A nanobody against a Sphingomonas DUF7668 protein

The target, a DUF7668 domain-containing protein from Sphingomonas, is used with this sequence: MTPDAIEKVVFRLLEALADGEYATAIRKCSNSRLTADDLDRTISIYGRTIIKPPLHLFEHLDCVAIQGRADPAWSVRAPLWTLEEGRSDLTLELTVTEVNRSLFTEIDDLKVM

The binder, a nanobody of 117 residues, starts as: QVQLVESGGGLVQSGDSLRLSCTASGRISDLFKVGWYRQAPGKRRELVADIWRDGSIDYADSVKGRFTISRDNTKDTVYLQMNSLKPEDTAVYYCNAVTLPRLRQYWGKGTQVTVSS

In silico complex, binder last:
Amino acid sequence: MTPDAIEKVVFRLLEALADGEYATAIRKCSNSRLTADDLDRTISIYGRTIIKPPLHLFEHLDCVAIQGRADPAWSVRAPLWTLEEGRSDLTLELTVTEVNRSLFTEIDDLKVM
Amino acid sequence: QVQLVESGGGLVQSGDSLRLSCTASGRISDLFKVGWYRQAPGKRRELVADIWRDGSIDYADSVKGRFTISRDNTKDTVYLQMNSLKPEDTAVYYCNAVTLPRLRQYWGKGTQVTVSS
């Protein structure tokens, strides 16, 4: 497991979401099951003020290793952060795969956990 | 999919009260939030009040102190008690529900509230 590398990738994604830069968030990923419009709509309906995550983000992530993969992979659940709530129930779900020490990410879902 | 049916609208005088009801086709306690929006002619739809799953309640500034939102989970019904009505409250009032986990929105057909001077 590469905790610092996973944390860095997730932090940059959550930062883009907090800045309203949904197309940028998609472009930072190798793949995405959601569009920029899906992200925008979901965050808008949620109705809170999304803020940047804390610097020690990894302790708030739920990372589970995915078995049976050719390359190491993790299912990662990352809560968003809001001005009103702090840590939010609104959660970004990712698949992170490590290939030759590089991390490849896929956005799987954005939903309330 | 959630179906929402509003009732209780009508024509009233300034200063009067009305109570709107919105009955959901499913369990209202399972929704992320449920509430009321309104739209006056030529204006965009605006939030009036909603109740979130965690019990939090939001009100538009223009209705605070005059309107009260509540729910009865046994009847899957949300109420909007509207007191001290003003002509500017005239609008079609829509019930809105947001479902879990993907925060999809559902709308009722609306009920007209008209407040005369």

The site on the target comprises Thr42, Ile45 and Tyr46 in helices, Leu90, Asp109, Lys111 and Val112 in strands, and Gly47, Arg48, Glu85, Asp89 and Met113 in loops. Numbering runs sequentially along each chain, following no antibody scheme. All structures and outcomes here are computed rather than measured, and real binding may differ. The starting nanobody has no reliable placement on the target.

The first variant carries Asp54Thr in the binder's CDR2. In terms of predicted binding, it is a large improvement over the starting design. The change replaces a negative charge with a small, neutral, polar group. Thr54 has no lasting contact with the target, so contacts do not explain the gain, which may be indirect. The variant becomes the best design so far.

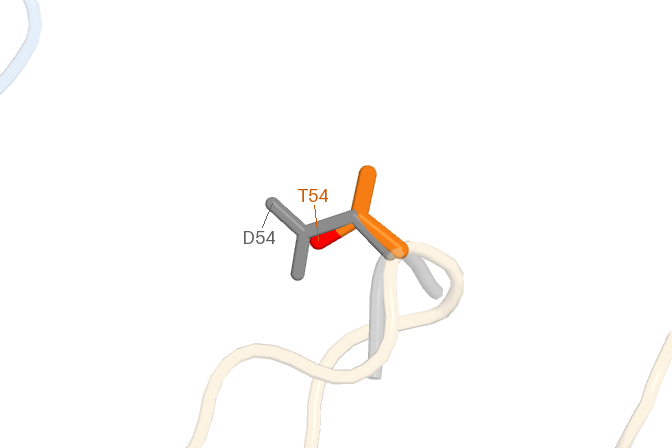
Asp54Thr, with the old side chain gray and the new one orange; target residues, blue in these close-ups, are too distant to be drawn here. Each close-up shows one of several predicted models, with close polar atoms joined by dashes; the discussion ignores those that don't recur across predictions.

Carrying Ser56Val/Arg104Ile, the nanobody is predicted to be a stronger binder than the best design so far. Both changes trade a polar side chain for a branched hydrocarbon. In CDR2, Val56 only grazes the target's Arg48 and Glu85, as serine did. In CDR3, neither arginine nor isoleucine at 104 engages the target consistently. The contacts offer no explanation, and neither change can be credited alone. Both are carried forward.

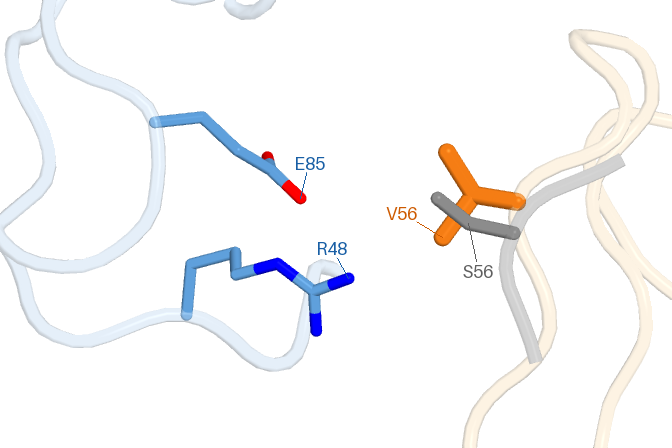
Ser56Val beside the target's Arg48 and Glu85.

For Leu103Val in CDR3, the prediction is that binding is sharply down. Leu103 rests against the target's Thr42, Ile45, Tyr46 and Val112, a largely hydrophobic patch, and with valine the binder loses its well-defined placement. Valine is just as nonpolar, but it is shorter and branches next to the backbone, so it probably cannot fill the same space. Leucine stays.

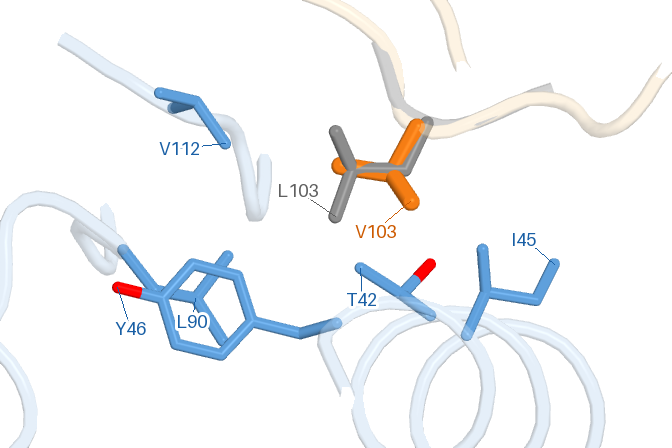
Leu103Val among the target's Thr42, Ile45, Tyr46, Leu90 and Val112.

Leu100Trp/Leu103Val is a long step backward from the best design so far in predicted binding. The binder's Leu100, also in CDR3, lies against the target's Val112, and tryptophan puts a much larger ring there. No dependable arrangement of the complex emerges. Since Leu103Val is heavily penalized by itself, the variant shows only that tryptophan does not rescue it.

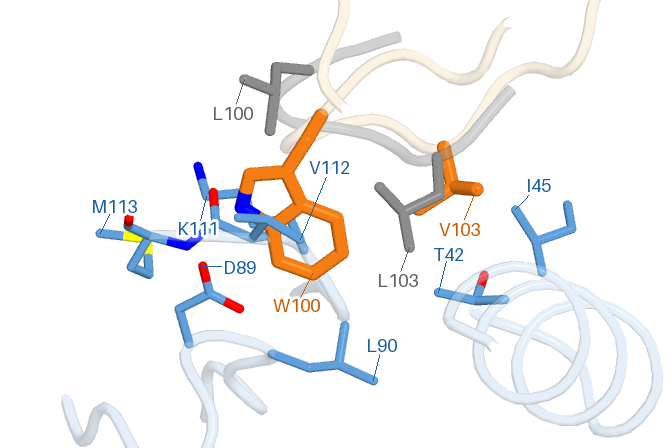
Leu100Trp/Leu103Val laid onto the earlier design's pose, near the target's Thr42, Ile45, Lys111, Val112 and Met113.

With Lys33Tyr/Val98Ile, the nanobody is expected to be a much weaker binder. Lys33 in CDR1 hydrogen bonds to the backbone of the target's Ile45 and Tyr46, while Val98 in CDR3 leans on Ile45. After the changes, the binder's position is uncertain. A rigid tyrosine may be unable to reach the backbone oxygens as a flexible lysine does, or isoleucine may crowd Ile45. The two effects cannot be separated, and neither change is kept.

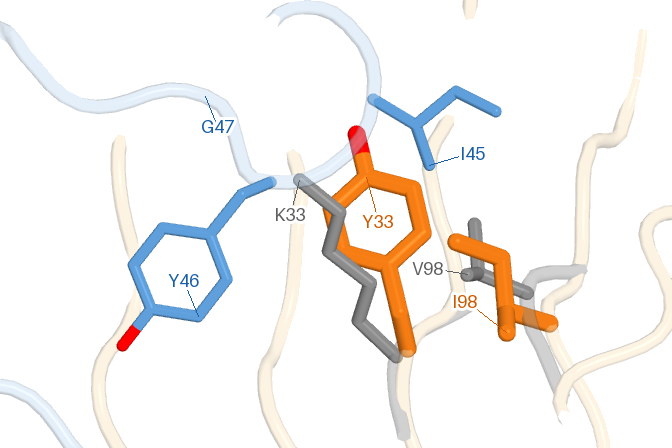
Lys33Tyr/Val98Ile laid onto the earlier design's pose, beside the target's Ile45, Tyr46 and Gly47.

The computed call for Pro101Met/Leu103Ile is that binding falls steeply. The binder's Pro101 sits against the target's Lys111 and forms a main-chain hydrogen bond with Val112, and Leu103 occupies the hydrophobic patch. The variant has no convincing binding geometry. Methionine frees a backbone that proline restrains, while isoleucine keeps leucine's volume but moves the branch inward. Either could disturb the fit of CDR3, and the pair is dropped.

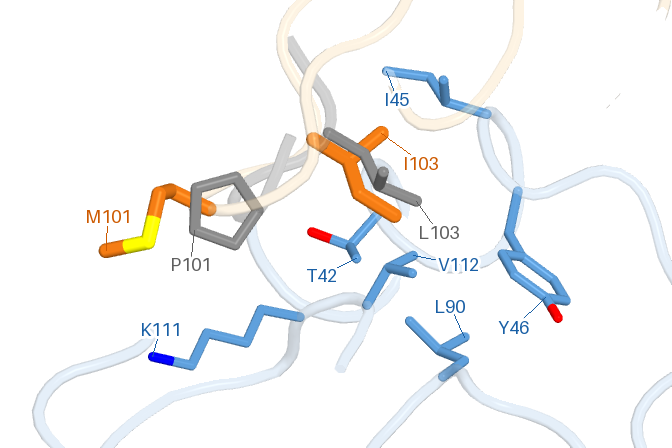
Pro101Met/Leu103Ile with the target's Thr42, Ile45, Tyr46, Leu90, Lys111 and Val112.

In modelled binding, Leu103Ala is a major setback from the best design so far. Alanine leaves only a methyl group where leucine touches the target's Thr42, Ile45, Tyr46 and Val112, and the binder again fails to settle on the site. As with valine, the likely cause is that the patch is left underfilled.

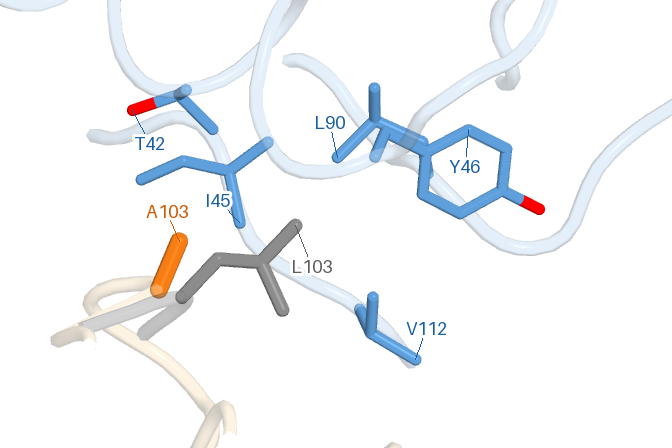
Leu103Ala laid onto the earlier design's pose, facing the target's Thr42, Ile45, Tyr46, Leu90 and Val112.

Carrying Pro101Arg, the nanobody is predicted to bind far more weakly. Arg101 retains both the packing against the target's Lys111 and the main-chain hydrogen bond with Val112, so no lost contact accounts for the result. Proline may matter because its ring holds CDR3 in shape, which would also fit the methionine variant. A positive charge next to Lys111 could add to the cost. Proline is retained.

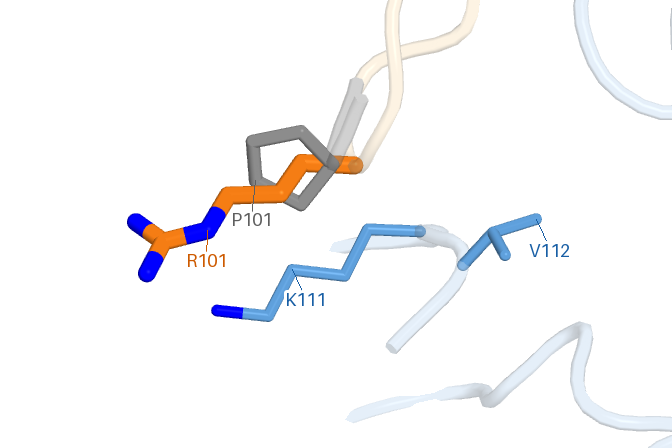
Pro101Arg beside the target's Lys111 and Val112.

For Lys33Leu/Arg102Lys, expected binding is down by a wide margin. Leucine has no side-chain donor to replace the hydrogen bonds from the binder's Lys33 to the backbone of the target's Ile45 and Tyr46. In CDR3, Arg102 lies against the target's Asp109 and forms a salt bridge with it; lysine keeps the charge but lacks the broad guanidinium group. The complex is no longer predicted with confidence. Either change could be responsible, and both are discarded.

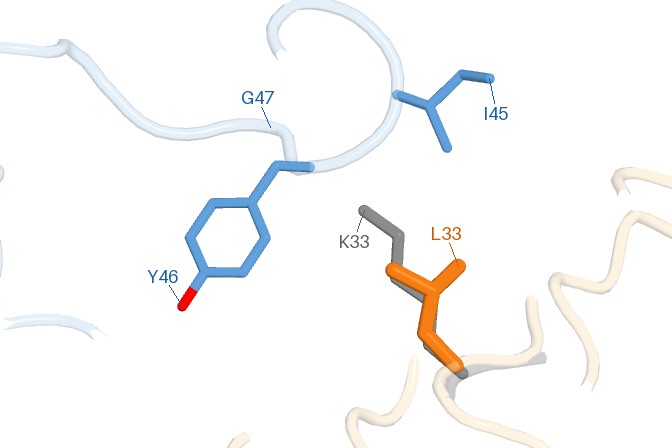
Lys33Leu laid onto the earlier design's pose, beside the target's Ile45, Tyr46 and Gly47.

In terms of predicted binding, Phe32Val in CDR1 is a large step backward. The ring of Phe32 touches the target's Tyr46 and Val112, linking the helical and strand parts of the site. With valine, the binder has no secure placement. A small branched side chain presumably cannot replace that broad aromatic surface, so phenylalanine stays.

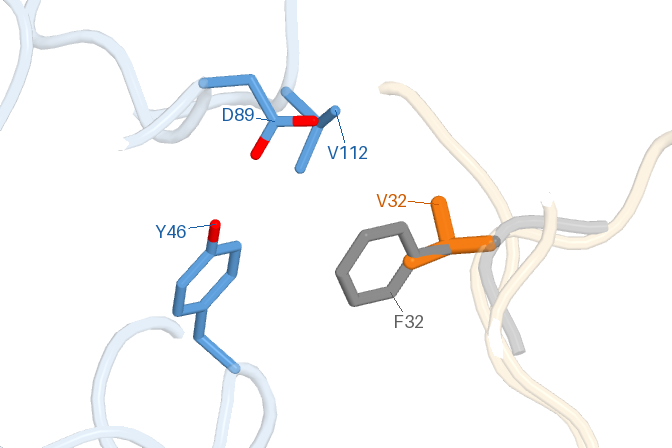
Phe32Val laid onto the earlier design's pose, near the target's Tyr46, Asp89 and Val112.

With Leu103Thr, the nanobody is expected to be a far weaker binder than the best design so far. Threonine has roughly valine's shape and brings a hydroxyl toward the mostly nonpolar surface of the target's Thr42, Ile45, Tyr46 and Val112. The binder's position again becomes doubtful. Together with valine and alanine, this suggests that the patch needs leucine's reach as well as its nonpolar character.

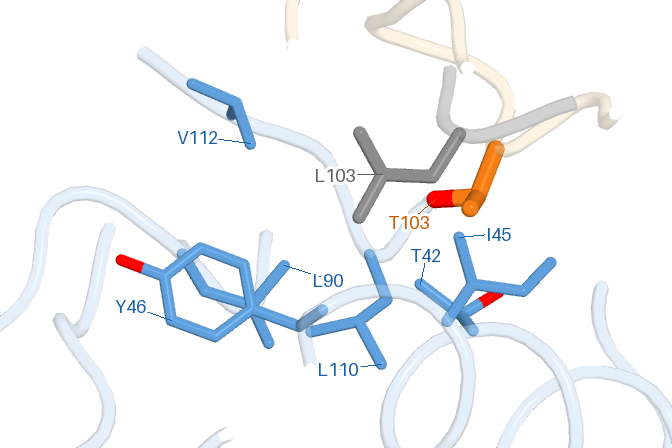
Leu103Thr laid onto the earlier design's pose, among the target's Thr42, Ile45, Tyr46, Leu90, Leu110 and Val112.

The call for Trp52Arg/Leu100Pro is that predicted binding is up. In CDR2, Trp52 lay against the target's Tyr46 and Arg48. Arg52 instead hydrogen bonds to the Tyr46 backbone and still rests on Arg48, despite their like charges; flat guanidinium groups can stack in this way. Pro100 only brushes the target's Val112, where leucine was in close contact, but it may stiffen CDR3.

Elsewhere, the binder's Lys33 gives up its hydrogen bond to the target's Tyr46 and gains packing against Ile45, while the binder's Arg53 gains a salt bridge with the target's Asp89. These polar contacts may outweigh the lost hydrophobic ones, though the credit cannot be divided between the changes. This variant is now the best design so far.

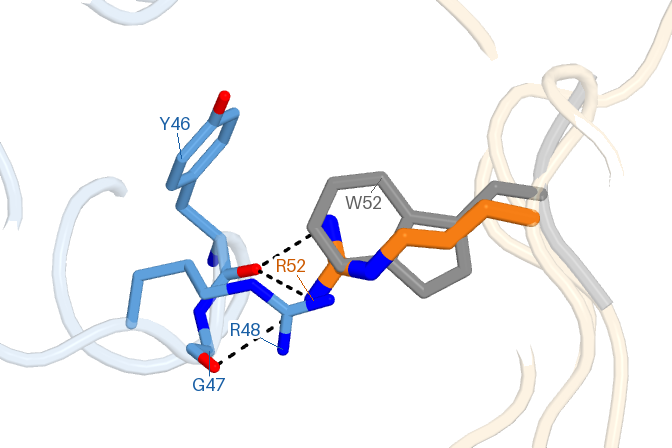
Trp52Arg beside the target's Tyr46, Gly47 and Arg48.

Phe32Asn/Pro101Arg is a severe step back in computed binding. The binder's Asn32 loses phenylalanine's contact with the target's Tyr46 and scarcely reaches Val112. Arg101 keeps the main-chain bond to Val112 but does not rest on Lys111. The binder's Lys33 and Arg102 also lose their packing against the target's Ile45 and Asp109, respectively, and Arg53 loses its salt bridge with Asp89. Pro101Arg was already costly alone, so asparagine's share is unknown. Neither is kept.

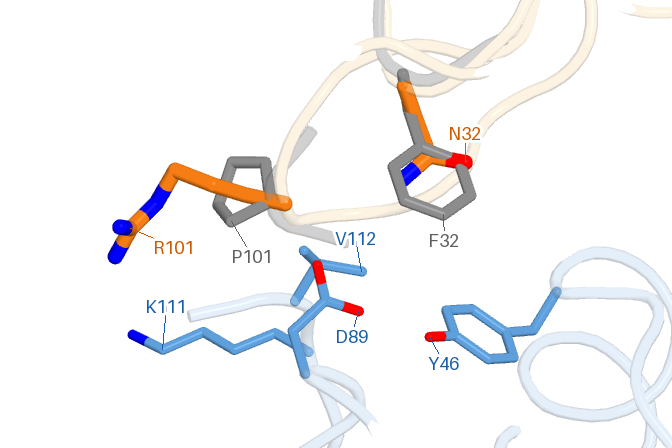
Phe32Asn/Pro101Arg with the target's Tyr46, Asp89, Lys111 and Val112.

Carrying Val34Ile/Val56Ala, the nanobody is predicted to bind about as well as the best design so far. Position 34 in CDR1 makes no persistent target contact with either side chain, and Ala56 skims the target's Arg48 and Glu85 just as valine does. Both positions seem to tolerate modest differences in size, and both valines are retained.

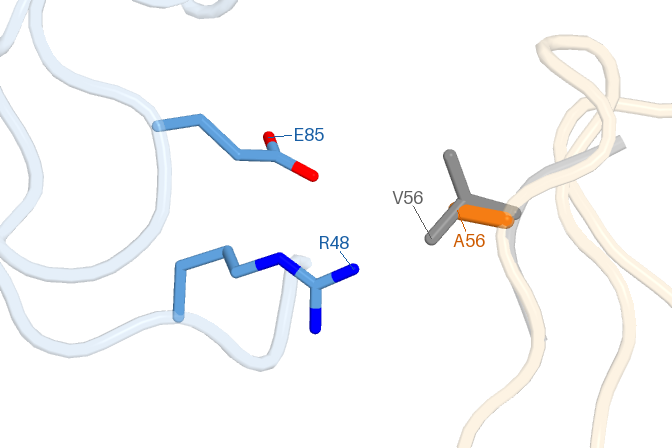
Val56Ala beside the target's Arg48 and Glu85.

For Phe32Arg, modelled binding is far down. Arg32 hydrogen bonds to the target's Tyr46, forms a salt bridge with Asp89 and still lies against Val112, which the binder's Pro101 now contacts more fully. However, the ring's packing on Tyr46 is gone, and the binder's Arg53 loses its own salt bridge with Asp89. The new ion pair seems merely to displace an existing one. As with valine and asparagine, the missing aromatic ring is a plausible cause, and the change is not adopted.

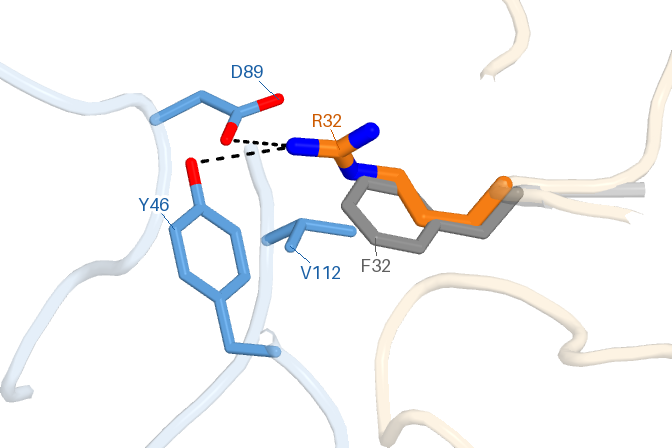
Phe32Arg with the target's Tyr46, Asp89 and Val112.

In terms of predicted binding, Arg52Gln/Arg53Lys in CDR2 is a large loss. Gln52 lacks arginine's hydrogen bond to the target's Tyr46 backbone and makes only glancing contact with Arg48. Lys53 remains positive, yet keeps neither the salt bridge with the target's Asp89 nor the hydrogen bond to the Met113 backbone. The binder's Lys33 also loses its packing against the target's Ile45. Arginine's length and multiple donors probably matter at one or both positions, and both arginines stay.

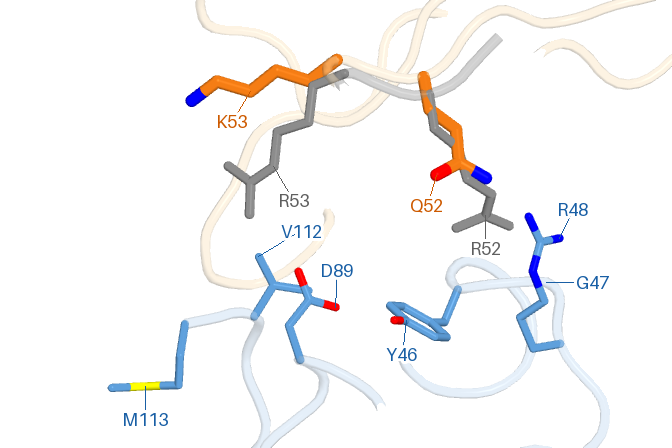
Arg52Gln/Arg53Lys near the target's Tyr46, Arg48, Asp89 and Met113.

The best design overall carries Trp52Arg/Asp54Thr/Ser56Val/Leu100Pro/Arg104Ile. It is predicted to bind far better than the starting design, with a confidently modelled interface.

Its sequence is: QVQLVESGGGLVQSGDSLRLSCTASGRISDLFKVGWYRQAPGKRRELVADIRRTGVIDYADSVKGRFTISRDNTKDTVYLQMNSLKPEDTAVYYCNAVTPPRLIQYWGKGTQVTVSS

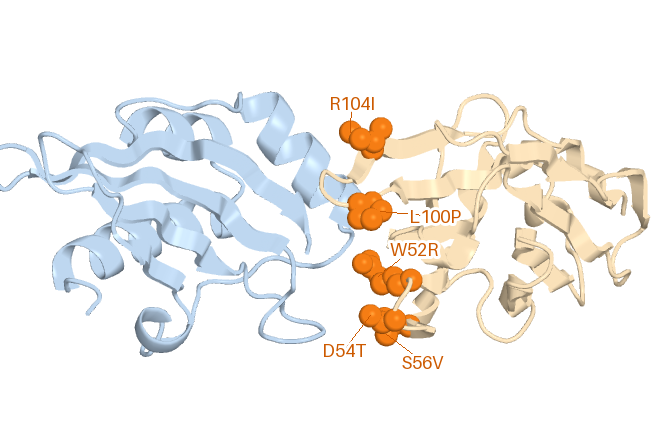
The final complex, with the target pale blue, the binder pale orange and the side chains that differ from the start as orange spheres.

For this target, the predictions favor a hydrophobic center, with the binder's Leu103 against the target's Thr42, Ile45, Tyr46 and Val112, and an aromatic Phe32 across Tyr46 and Val112. The binder's Val98 and Gln105 add cover over Ile45, and its Pro101 suits the strand at Lys111 and Val112. Around this center they favor long, basic side chains on the binder: Lys33 and Arg52 for the backbone of Ile45 and Tyr46, Arg53 for Asp89 and the Met113 backbone, and Arg102 for Asp109. These basic residues are varied only in paired changes, so their individual importance is less certain. The binder's Asp58 supplies an acidic partner for the target's Arg48, and threonine is preferred to aspartate at binder position 54 despite making no steady contact.

The predictions disfavor shortening Leu103, removing the ring of Phe32 and replacing Pro101 with arginine. They also caution against assuming that lysine can stand in for arginine, or that a new salt bridge will repay lost packing.